# Designing a minibinder against DivK

This site on the polar-differentiation response regulator DivK mixes exposed aromatic and aliphatic side chains with glutamates and arginines. A binder has to cover the nonpolar surface while leaving the nearby charges either a partner or access to water.

The target, possibly one domain of the protein, has this sequence: MTDRRELLIIEDDASFARALKRSFERRDYHVHLCDDVGQIEAILKNVSLKFAVVDLKLPSGSGLECVKLLHAHDPDMKIVVLTGFASIATAVEAIKLGACQYLPKPSNTNDIIAAFDKEEGDASVPLTTRPTSIKNLEWERIHETLVEAEFNISETARRLGMHRRTLARKLEKRRVK

The starting binder, 63 residues in three helices and their loops, has this one: SEEEEFYEAIEDLSIEEQIQAFRERFQEEVEASGGNMSEEEYQELKRRTLRLWLIYMYYWNDQ

The predicted pose of the binder on its target:
């Protein structure tokens, strides 16, 4: 027996799934991918999973069923769900089914890992948003504004009310480098 | 994949140059439409580009 960090990612978007897998592998997770509920039983027969990340917005609508199946198999499994803002009610249902935490999509990998250790039902977490540090809200607004300004960094800075160099510095600091 | 090749091509550039690369990629898609992109197609392009950018910033070039 090894104490490997066996992780399942359930995500139908292949590019997102591969990028998330790459990120977790850099952190010494052993990562398995599936894109819908039908593959879960085969994985569970062959791997003793400790962690799961579940995208609730699967095309089949099966995200909650995935949480239910994983929790029923191992009630101690650490299950984090990823959700968009429009899916907050569904994220609350996922907690009731056995997920230990929900996070907005996207969330950086370190926040997902931290969520594996949180106690279920932390009432201090707002249902409408991911943990609400001013920096997290500012970061999300920066990305949305950047796309709306068609990646024109000067126009983005103008819309955000900051100097271009200040914006560039904030974006640089969020990179791992 | 084409997306991963794009990320590899830009990951060692400055953040401003990376943003410029995304801008050029976005502009090339608009130009490829011949200027006849519907409002719906334009909004879809922005959603796809946001997705590509967020995957890059959160997962590709992270710790």
């Amino acid at each position: 027996m090894t104490d490997r960090r066996e992780l399942l990612i359930i995500e139908d978007d292949a590019s997102f799934a591969r990028a998330l897998k790459r990120s977790f592998e850099r952190r010494d997770y052993h990562v398995h991918l599936c894109d819908d509920v039908g593959q879960i039983e085969a994985i569970l027969k062959n791997v003793s999973l400790k962690f799961a990340v579940v995208d609730l917005k699967l095309p089949s609508g099966s995200g909650l069923e995935c949480v239910k199946l994983l929790h029923a198999h191992d009630p101690d499994m650490k299950i984090v769900v990823l959700t968009g803002f429009a899916s907050i009610a569904t994220a609350v249902e996922a907690i009731k089914l056995g997920a230990c935490q929900y996070l907005p999509k996207p969330s950086n990998t370190n926040d997902i890992i931290a969520a594996f250790d949180k106690e279920e039902g932390d009432a201090s977490v707002p249902l409408t948003t991911r943990p609400t540090s001013i920096k997290n809200l500012e970061w999300e607004r920066i990305h949305e504004t950047l796309v709306e300004a068609e990646f024109n960094i000067s126009e983005t800075a103008r819309r955000l009310g900051m100097h271009r160099r200040t914006l560039a510095r904030k974006l640089e600091k969020r990179r791992v480098k | 994949s084409e997306e991963e090749e794009f990320y590899e091509a830009i990951e060692d550039l400055s953040i401003e140059e990376q943003i410029q690369a995304f801008r050029e990629r976005f502009q090339e898609e608009v130009e490829a439409s011949g200027g006849n992109m519907s409002e719906e197609e334009y909004q879809e392009l922005k959603r796809r580009t946001l997705r590509l950018w967020l995957i890059y910033m959160y997962y590709w070039n992270d710790q």

All structures and outcomes here come from computational prediction, and real binding may differ.

Target residues are always labelled as such, and all others belong to the binder. Each candidate is built from and compared with the parent, the best design so far.

## Helix 2 and the end of helix 3

Might the Q18Y candidate be expected to bind more poorly than the parent?

Result: Yes, poorer binding is expected. Q18, on helix 2, has no steady partner, whereas the tyrosine lies against target R175. The L13 and M57 backbones gain hydrogen bonds to the target, but the salt bridges from E4 to target R18 and from D62 to target R26 disappear. New contacts do not guarantee a better interface, and the change is dropped.

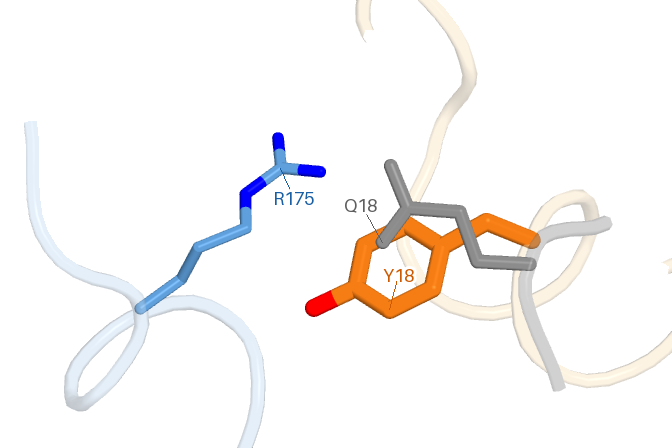
Q18Y beside target R175, with the old side chain in gray, the new one in orange and the target in blue. Only one of the repeated predictions is pictured each time, with dashes for its possible hydrogen bonds; the discussion ignores those that don't recur across predictions.

How does W60Y fare against the parent?

Result: About equally, by prediction. W60, at the end of helix 3, rests against target R22, and its backbone hydrogen-bonds to target R26. The smaller tyrosine only grazes target R22, and both that hydrogen bond and the D62 salt bridge to target R26 are lost. These contacts appear dispensable here, but with no gain the parent stays.

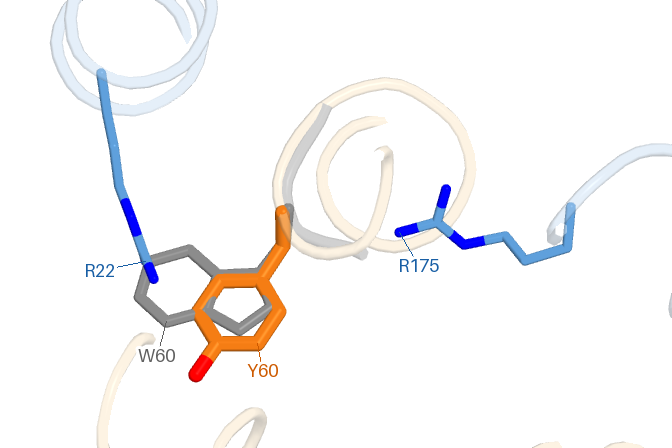
W60Y with target R22 and R175.

What verdict describes the predicted binding consequence of I55L?

Result: Decline. I55, on helix 3, contacts target F16. Leucine also reaches target S15 and A19, but Y59 loses touch with target P106 and D62 loses its salt bridge to target R26. Moving the side chain's branch point may disturb how this end of the helix sits. Isoleucine is retained.

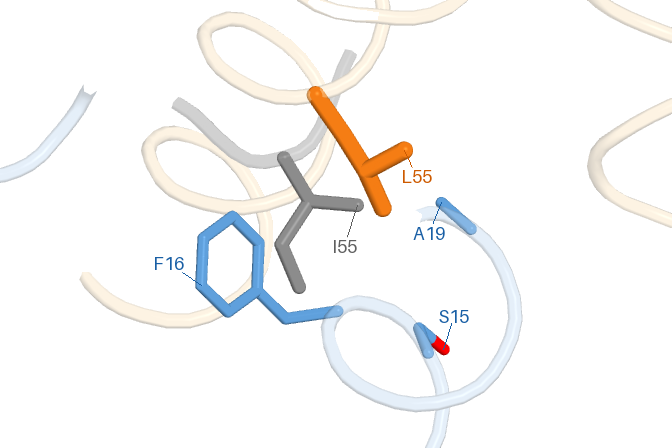
I55L with target S15, F16 and A19.

Is it true, as my colleague thinks, that Q18R/Q63H should bind more poorly than the parent?

Result: Yes, the prediction agrees with your colleague. Arginine at position 18 finds no steady partner, just like glutamine. At the binder's tail, histidine settles against target R26, which Q63 only brushes. Meanwhile E4 loses its salt bridge to target R18, and Y59 parts from target P106. Neither change can be blamed individually, and neither is kept.

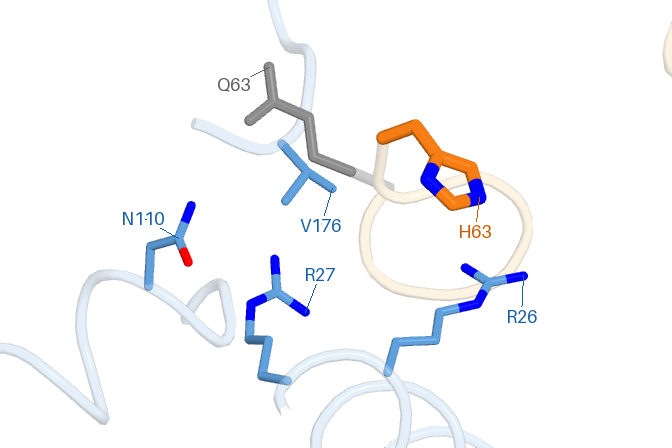
Q63H with target R26, R27, N110 and V176.

## Around target H143, E150 and F151

Could you tell me whether F26Y improves the predicted affinity?

Result: No, predicted affinity drops. F26, on helix 2, lies against target E150. Tyrosine keeps that contact and adds a hydrogen bond to the glutamate, while Y42 loses its own hydrogen bond to the same residue. This looks like an exchange of donors, which by itself does not explain the drop. The parent is unchanged.

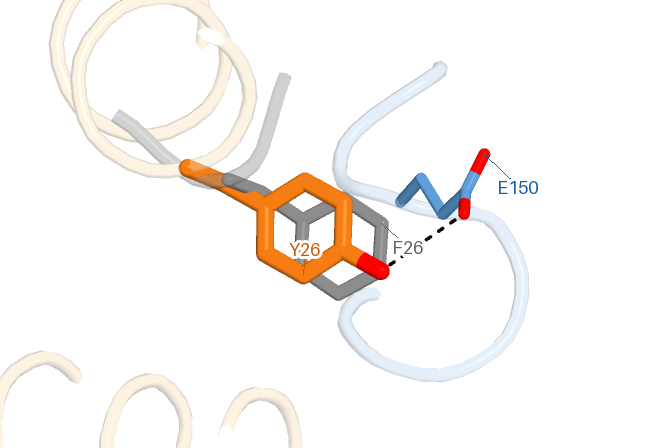
F26Y with target E150.

Might L54M be expected to weaken binding?

Result: No, predicted binding is similar. L54, in the middle of helix 3, touches target P106 and H143, and methionine does the same. One nonpolar side chain seems to stand in for the other, and losing the E4 salt bridge to target R18 brings no evident cost. The change is not carried forward.

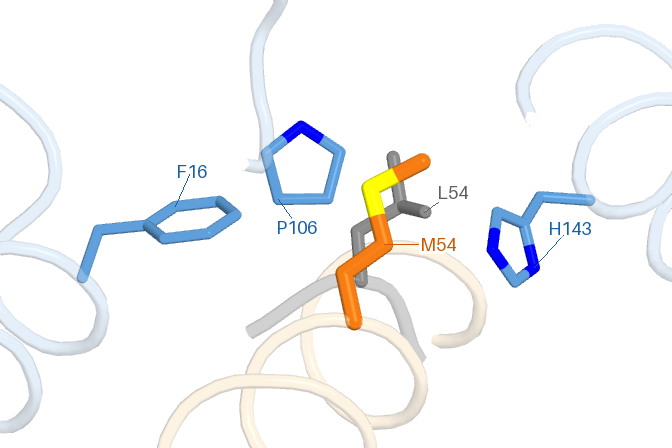
L54M with target F16, P106 and H143.

Briefly, how does I15E/F22W fare against the parent?

Result: It is predicted to fare far worse. In the parent's helix 2, I15 lies against target L171 and E172, and F22 meets target F151. The candidate cannot be placed reliably on the target, so its contacts are unknown. Glutamate may be repelled by target E172, or tryptophan may be too bulky beside target F151. Both changes are discarded.

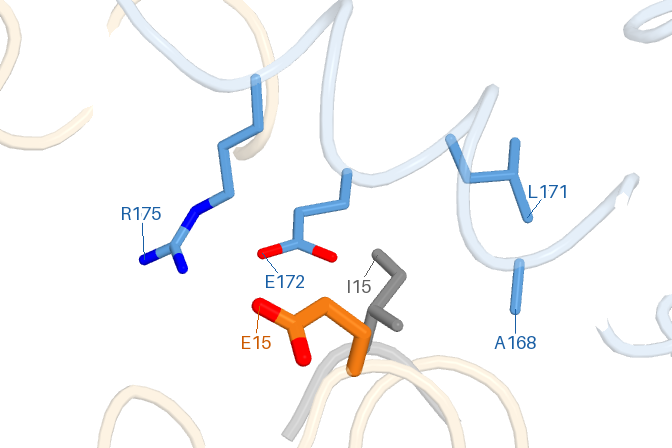
I15E with target A168, L171, E172 and R175.

What is R23M/K46F expected to do to binding?

Result: Decline, and a large one. R23, on helix 2, contacts target F151 and hydrogen-bonds to the backbone of target E150. K46, on helix 3, touches target V147 and forms a salt bridge with target E148. No dependable bound structure emerges for the candidate. Removing positive charge beside this acidic stretch is a plausible cause, though the changes cannot be separated. The parent stays.

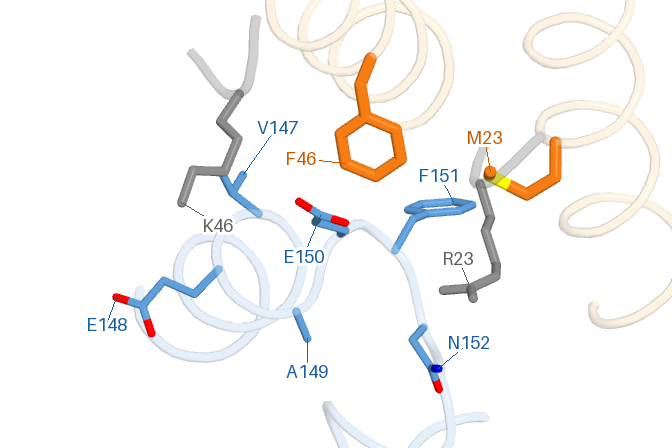
R23M/K46F with the target stretch from V147 to N152.

Is my colleague justified in expecting Q18Y/Y42R to bind more poorly?

Result: Yes, predicted binding is far poorer. Y18 again meets target R175, now with a hydrogen bond. On helix 3, arginine replaces the ring contact and hydrogen bond of Y42 with a salt bridge to the same target E150. K46 also pairs with that glutamate, while R23 loses its hydrogen bond to the backbone there. Since Q18Y alone costs less, Y42R probably adds to the harm, perhaps by rearranging this polar network. Neither is kept.

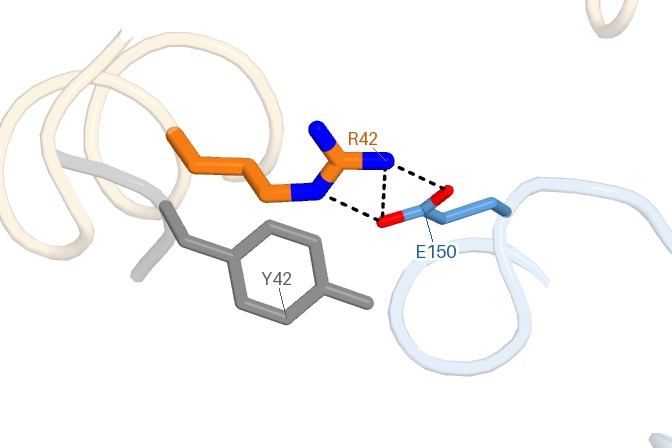
Y42R with target E150.

## The binder's loops and adjoining helices

Would you kindly say whether W60E/Q63Y improves the computed affinity?

Result: No, computed affinity drops steeply. Glutamate at position 60 gives up the tryptophan's contact with target R22 and forms salt bridges with target R26 and R27. Y63, replacing a loosely engaged glutamine, finds no steady partner. Farther away, F22 leaves target F151 and W53 loses its hydrogen bond to target H143. The local charge match may come at the expense of the wider fit, and the candidate is set aside.

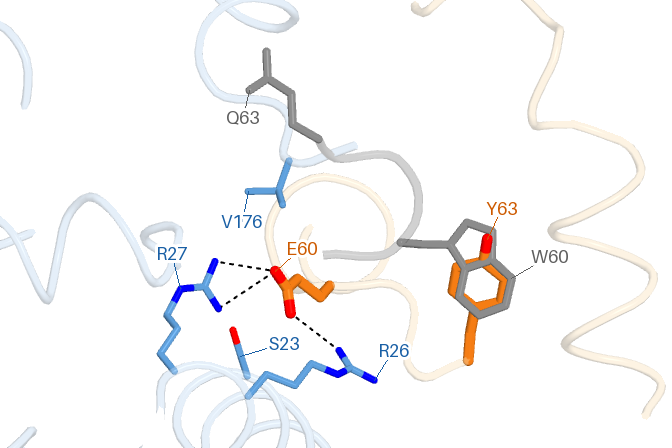
W60E/Q63Y with target S23, R26, R27 and V176, the old binder overlaid on the new pose.

Might L13Y/R23G be expected to bind more poorly?

Result: Yes, weaker binding is predicted. Loop residue L13 has no steady contact, and tyrosine there only skims target R175. Glycine at position 23 loses the arginine's hydrogen bond to target E150 and most of its contact with target F151, although Q27 picks up a hydrogen bond to that glutamate. Glycine may also loosen helix 2. The parent keeps L13 and R23.

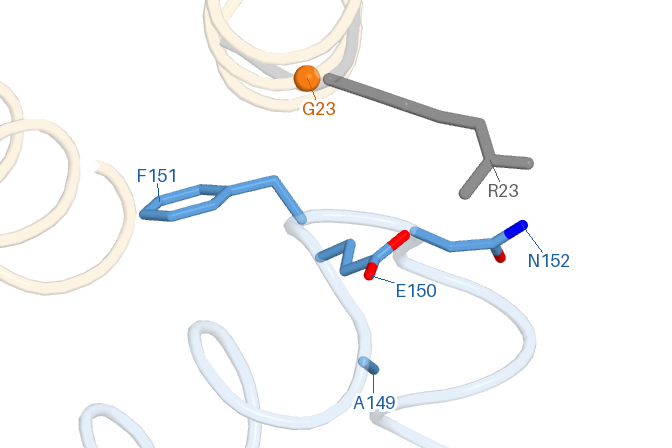
R23G with target A149, E150, F151 and N152.

## The middle of helix 3

How, in short, does F22L/L54A fare against the parent?

Result: Far worse, according to the prediction. Leucine at position 22 still reaches target F151, while alanine at 54 keeps target P106 but loses target H143. The binder shifts, and W53 loses both its hydrogen bond to target H143 and its contact with target L146. Shrinking both side chains may remove support that holds the helices in place. Neither change is retained.

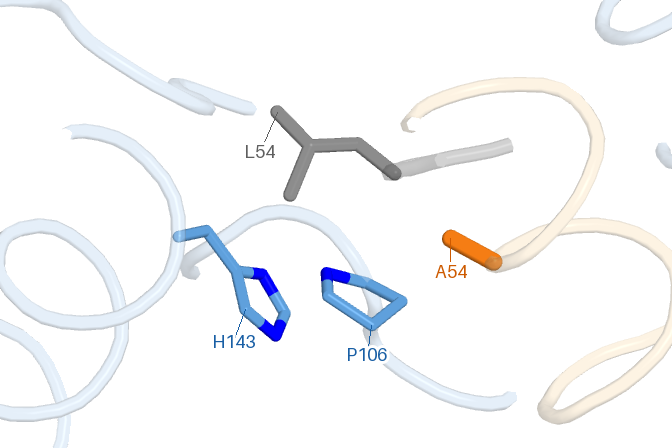
L54A with target P106 and H143.

Which verdict sums up the predicted effect of L54R on binding?

Result: Improvement. Arginine keeps the leucine's contact with target P106, gives up target H143 and forms salt bridges with target E140 and E144. Y58 also gains a hydrogen bond to target E140, though R23 loses its bond to the backbone of target E150. Arginine probably suits this position because its hydrocarbon stem can cover the proline while its charged tip reaches acids that leucine and methionine cannot pair with. This candidate becomes the parent.

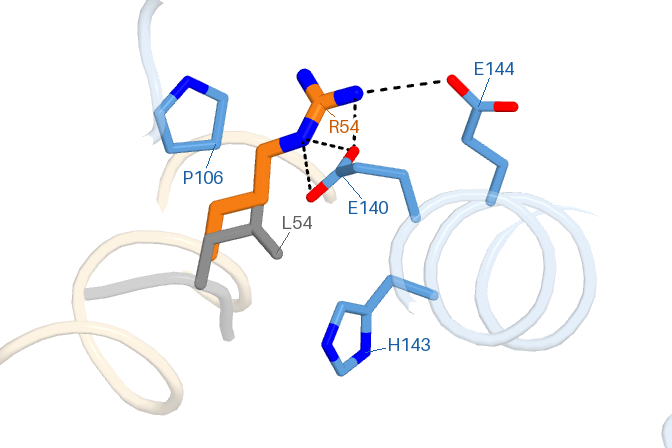
L54R with target P106, E140, H143 and E144.

## The binder's N-terminus and the target F151 patch

Is it true, as my colleague suspects, that E4L/T49F should bind more poorly than the new parent?

Result: No, it is predicted to bind more strongly. On helix 1, leucine gives up the E4 salt bridge to target R18 but still lies against that residue and also touches target S15. On helix 3, phenylalanine replaces threonine against target F151, offering a larger, aromatic surface. Better nonpolar contact at either position could explain the gain. Both changes join L54R in the parent.

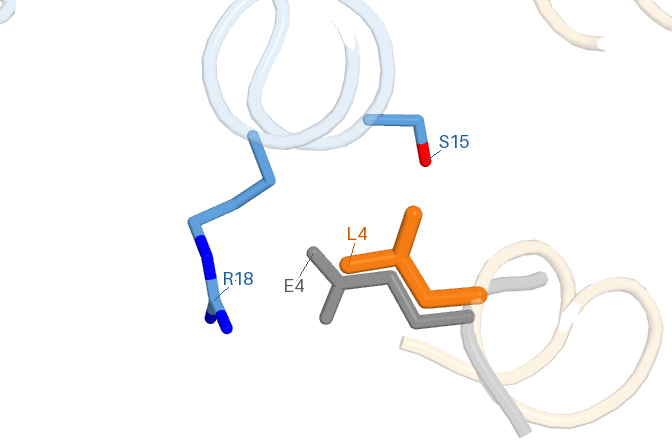
E4L with target S15 and R18.

May I ask whether I19V improves the modelled affinity?

Result: No, modelled affinity is about steady. I19, on helix 2, sits among target L146, F151 and I153. Valine is a carbon smaller yet reaches the same residues, which probably explains the tolerance. The parent retains isoleucine.

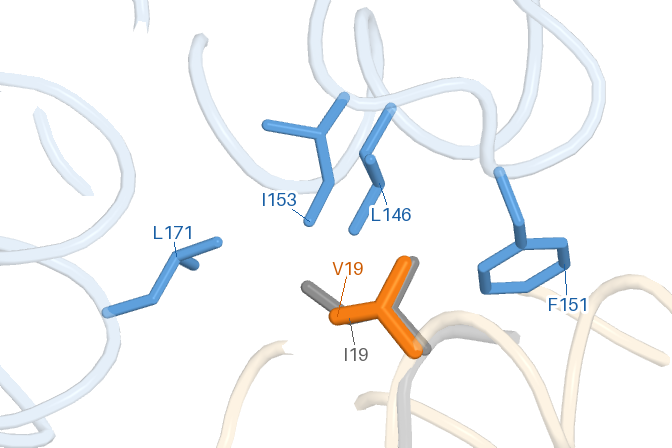
I19V with target L146, F151, I153 and L171.

Might S1N/F26Y be expected to bind more poorly than the parent?

Result: No, better binding is expected. S1 has no steady partner, whereas asparagine hydrogen-bonds to target S15. Y26 keeps the ring's contacts with target E150 and F151 and again takes over the hydrogen bond to target E150 from Y42. K46 gains a hydrogen bond to the backbone of target E148, and W53 reaches target V147. F26Y alone is unfavorable in the starting design, so the gain may come from S1N, the altered parent or the combination. Both changes are kept.

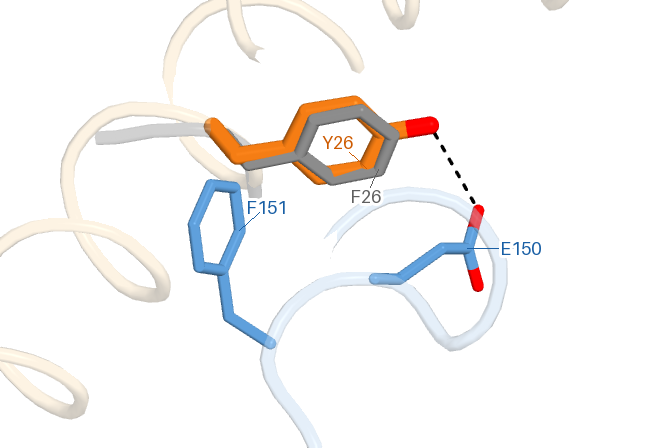
F26Y with target E150 and F151.

## The whole interface

The best design is S1N/E4L/F26Y/T49F/L54R. It is predicted to bind far better than the starting binder, and its interface is modelled with confidence.

Its sequence is: NEELEFYEAIEDLSIEEQIQAFRERYQEEVEASGGNMSEEEYQELKRRFLRLWRIYMYYWNDQ

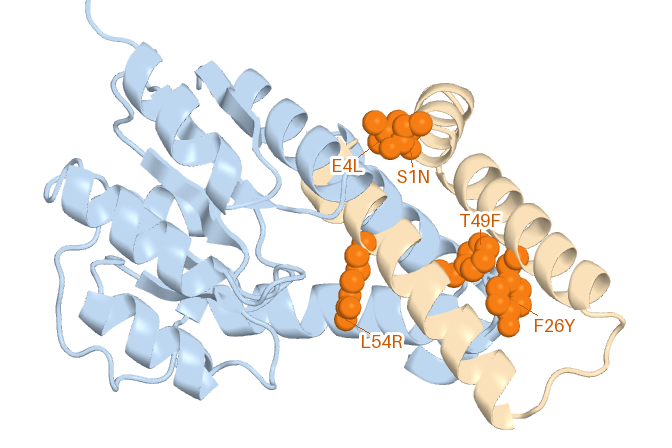
The final complex, with the target in pale blue, the binder in pale orange and the side chains that differ from the start as orange spheres.

What does this target want from a binder?

The predictions favor a nonpolar cluster around target F151: isoleucine or valine at position 19, with aromatic rings at 22, 26, 49 and 53. W53 also hydrogen-bonds to target H143. I15 covers target L171, while I55, Y58 and Y59 extend the interface over target F16 and P106.

They also favor well-placed charges. The clearest case, isolated by a single change, is arginine at 54 facing target E140 and E144. In the best design K46 pairs with target E148, R51 with target D13, E16 with target R164, and D62 with target R26 and R27. Asparagine at 1, leucine at 4, tyrosine at 26 and phenylalanine at 49 are favored only as parts of paired changes.

The predictions disfavor tyrosine at 18, leucine at 55 and probably arginine at 42, even though each brings new interactions. On the less specific evidence of paired changes, they also argue against placing acids at 15 or 60, removing the positive side chains at 23 and 46, and shrinking 22 and 54 together.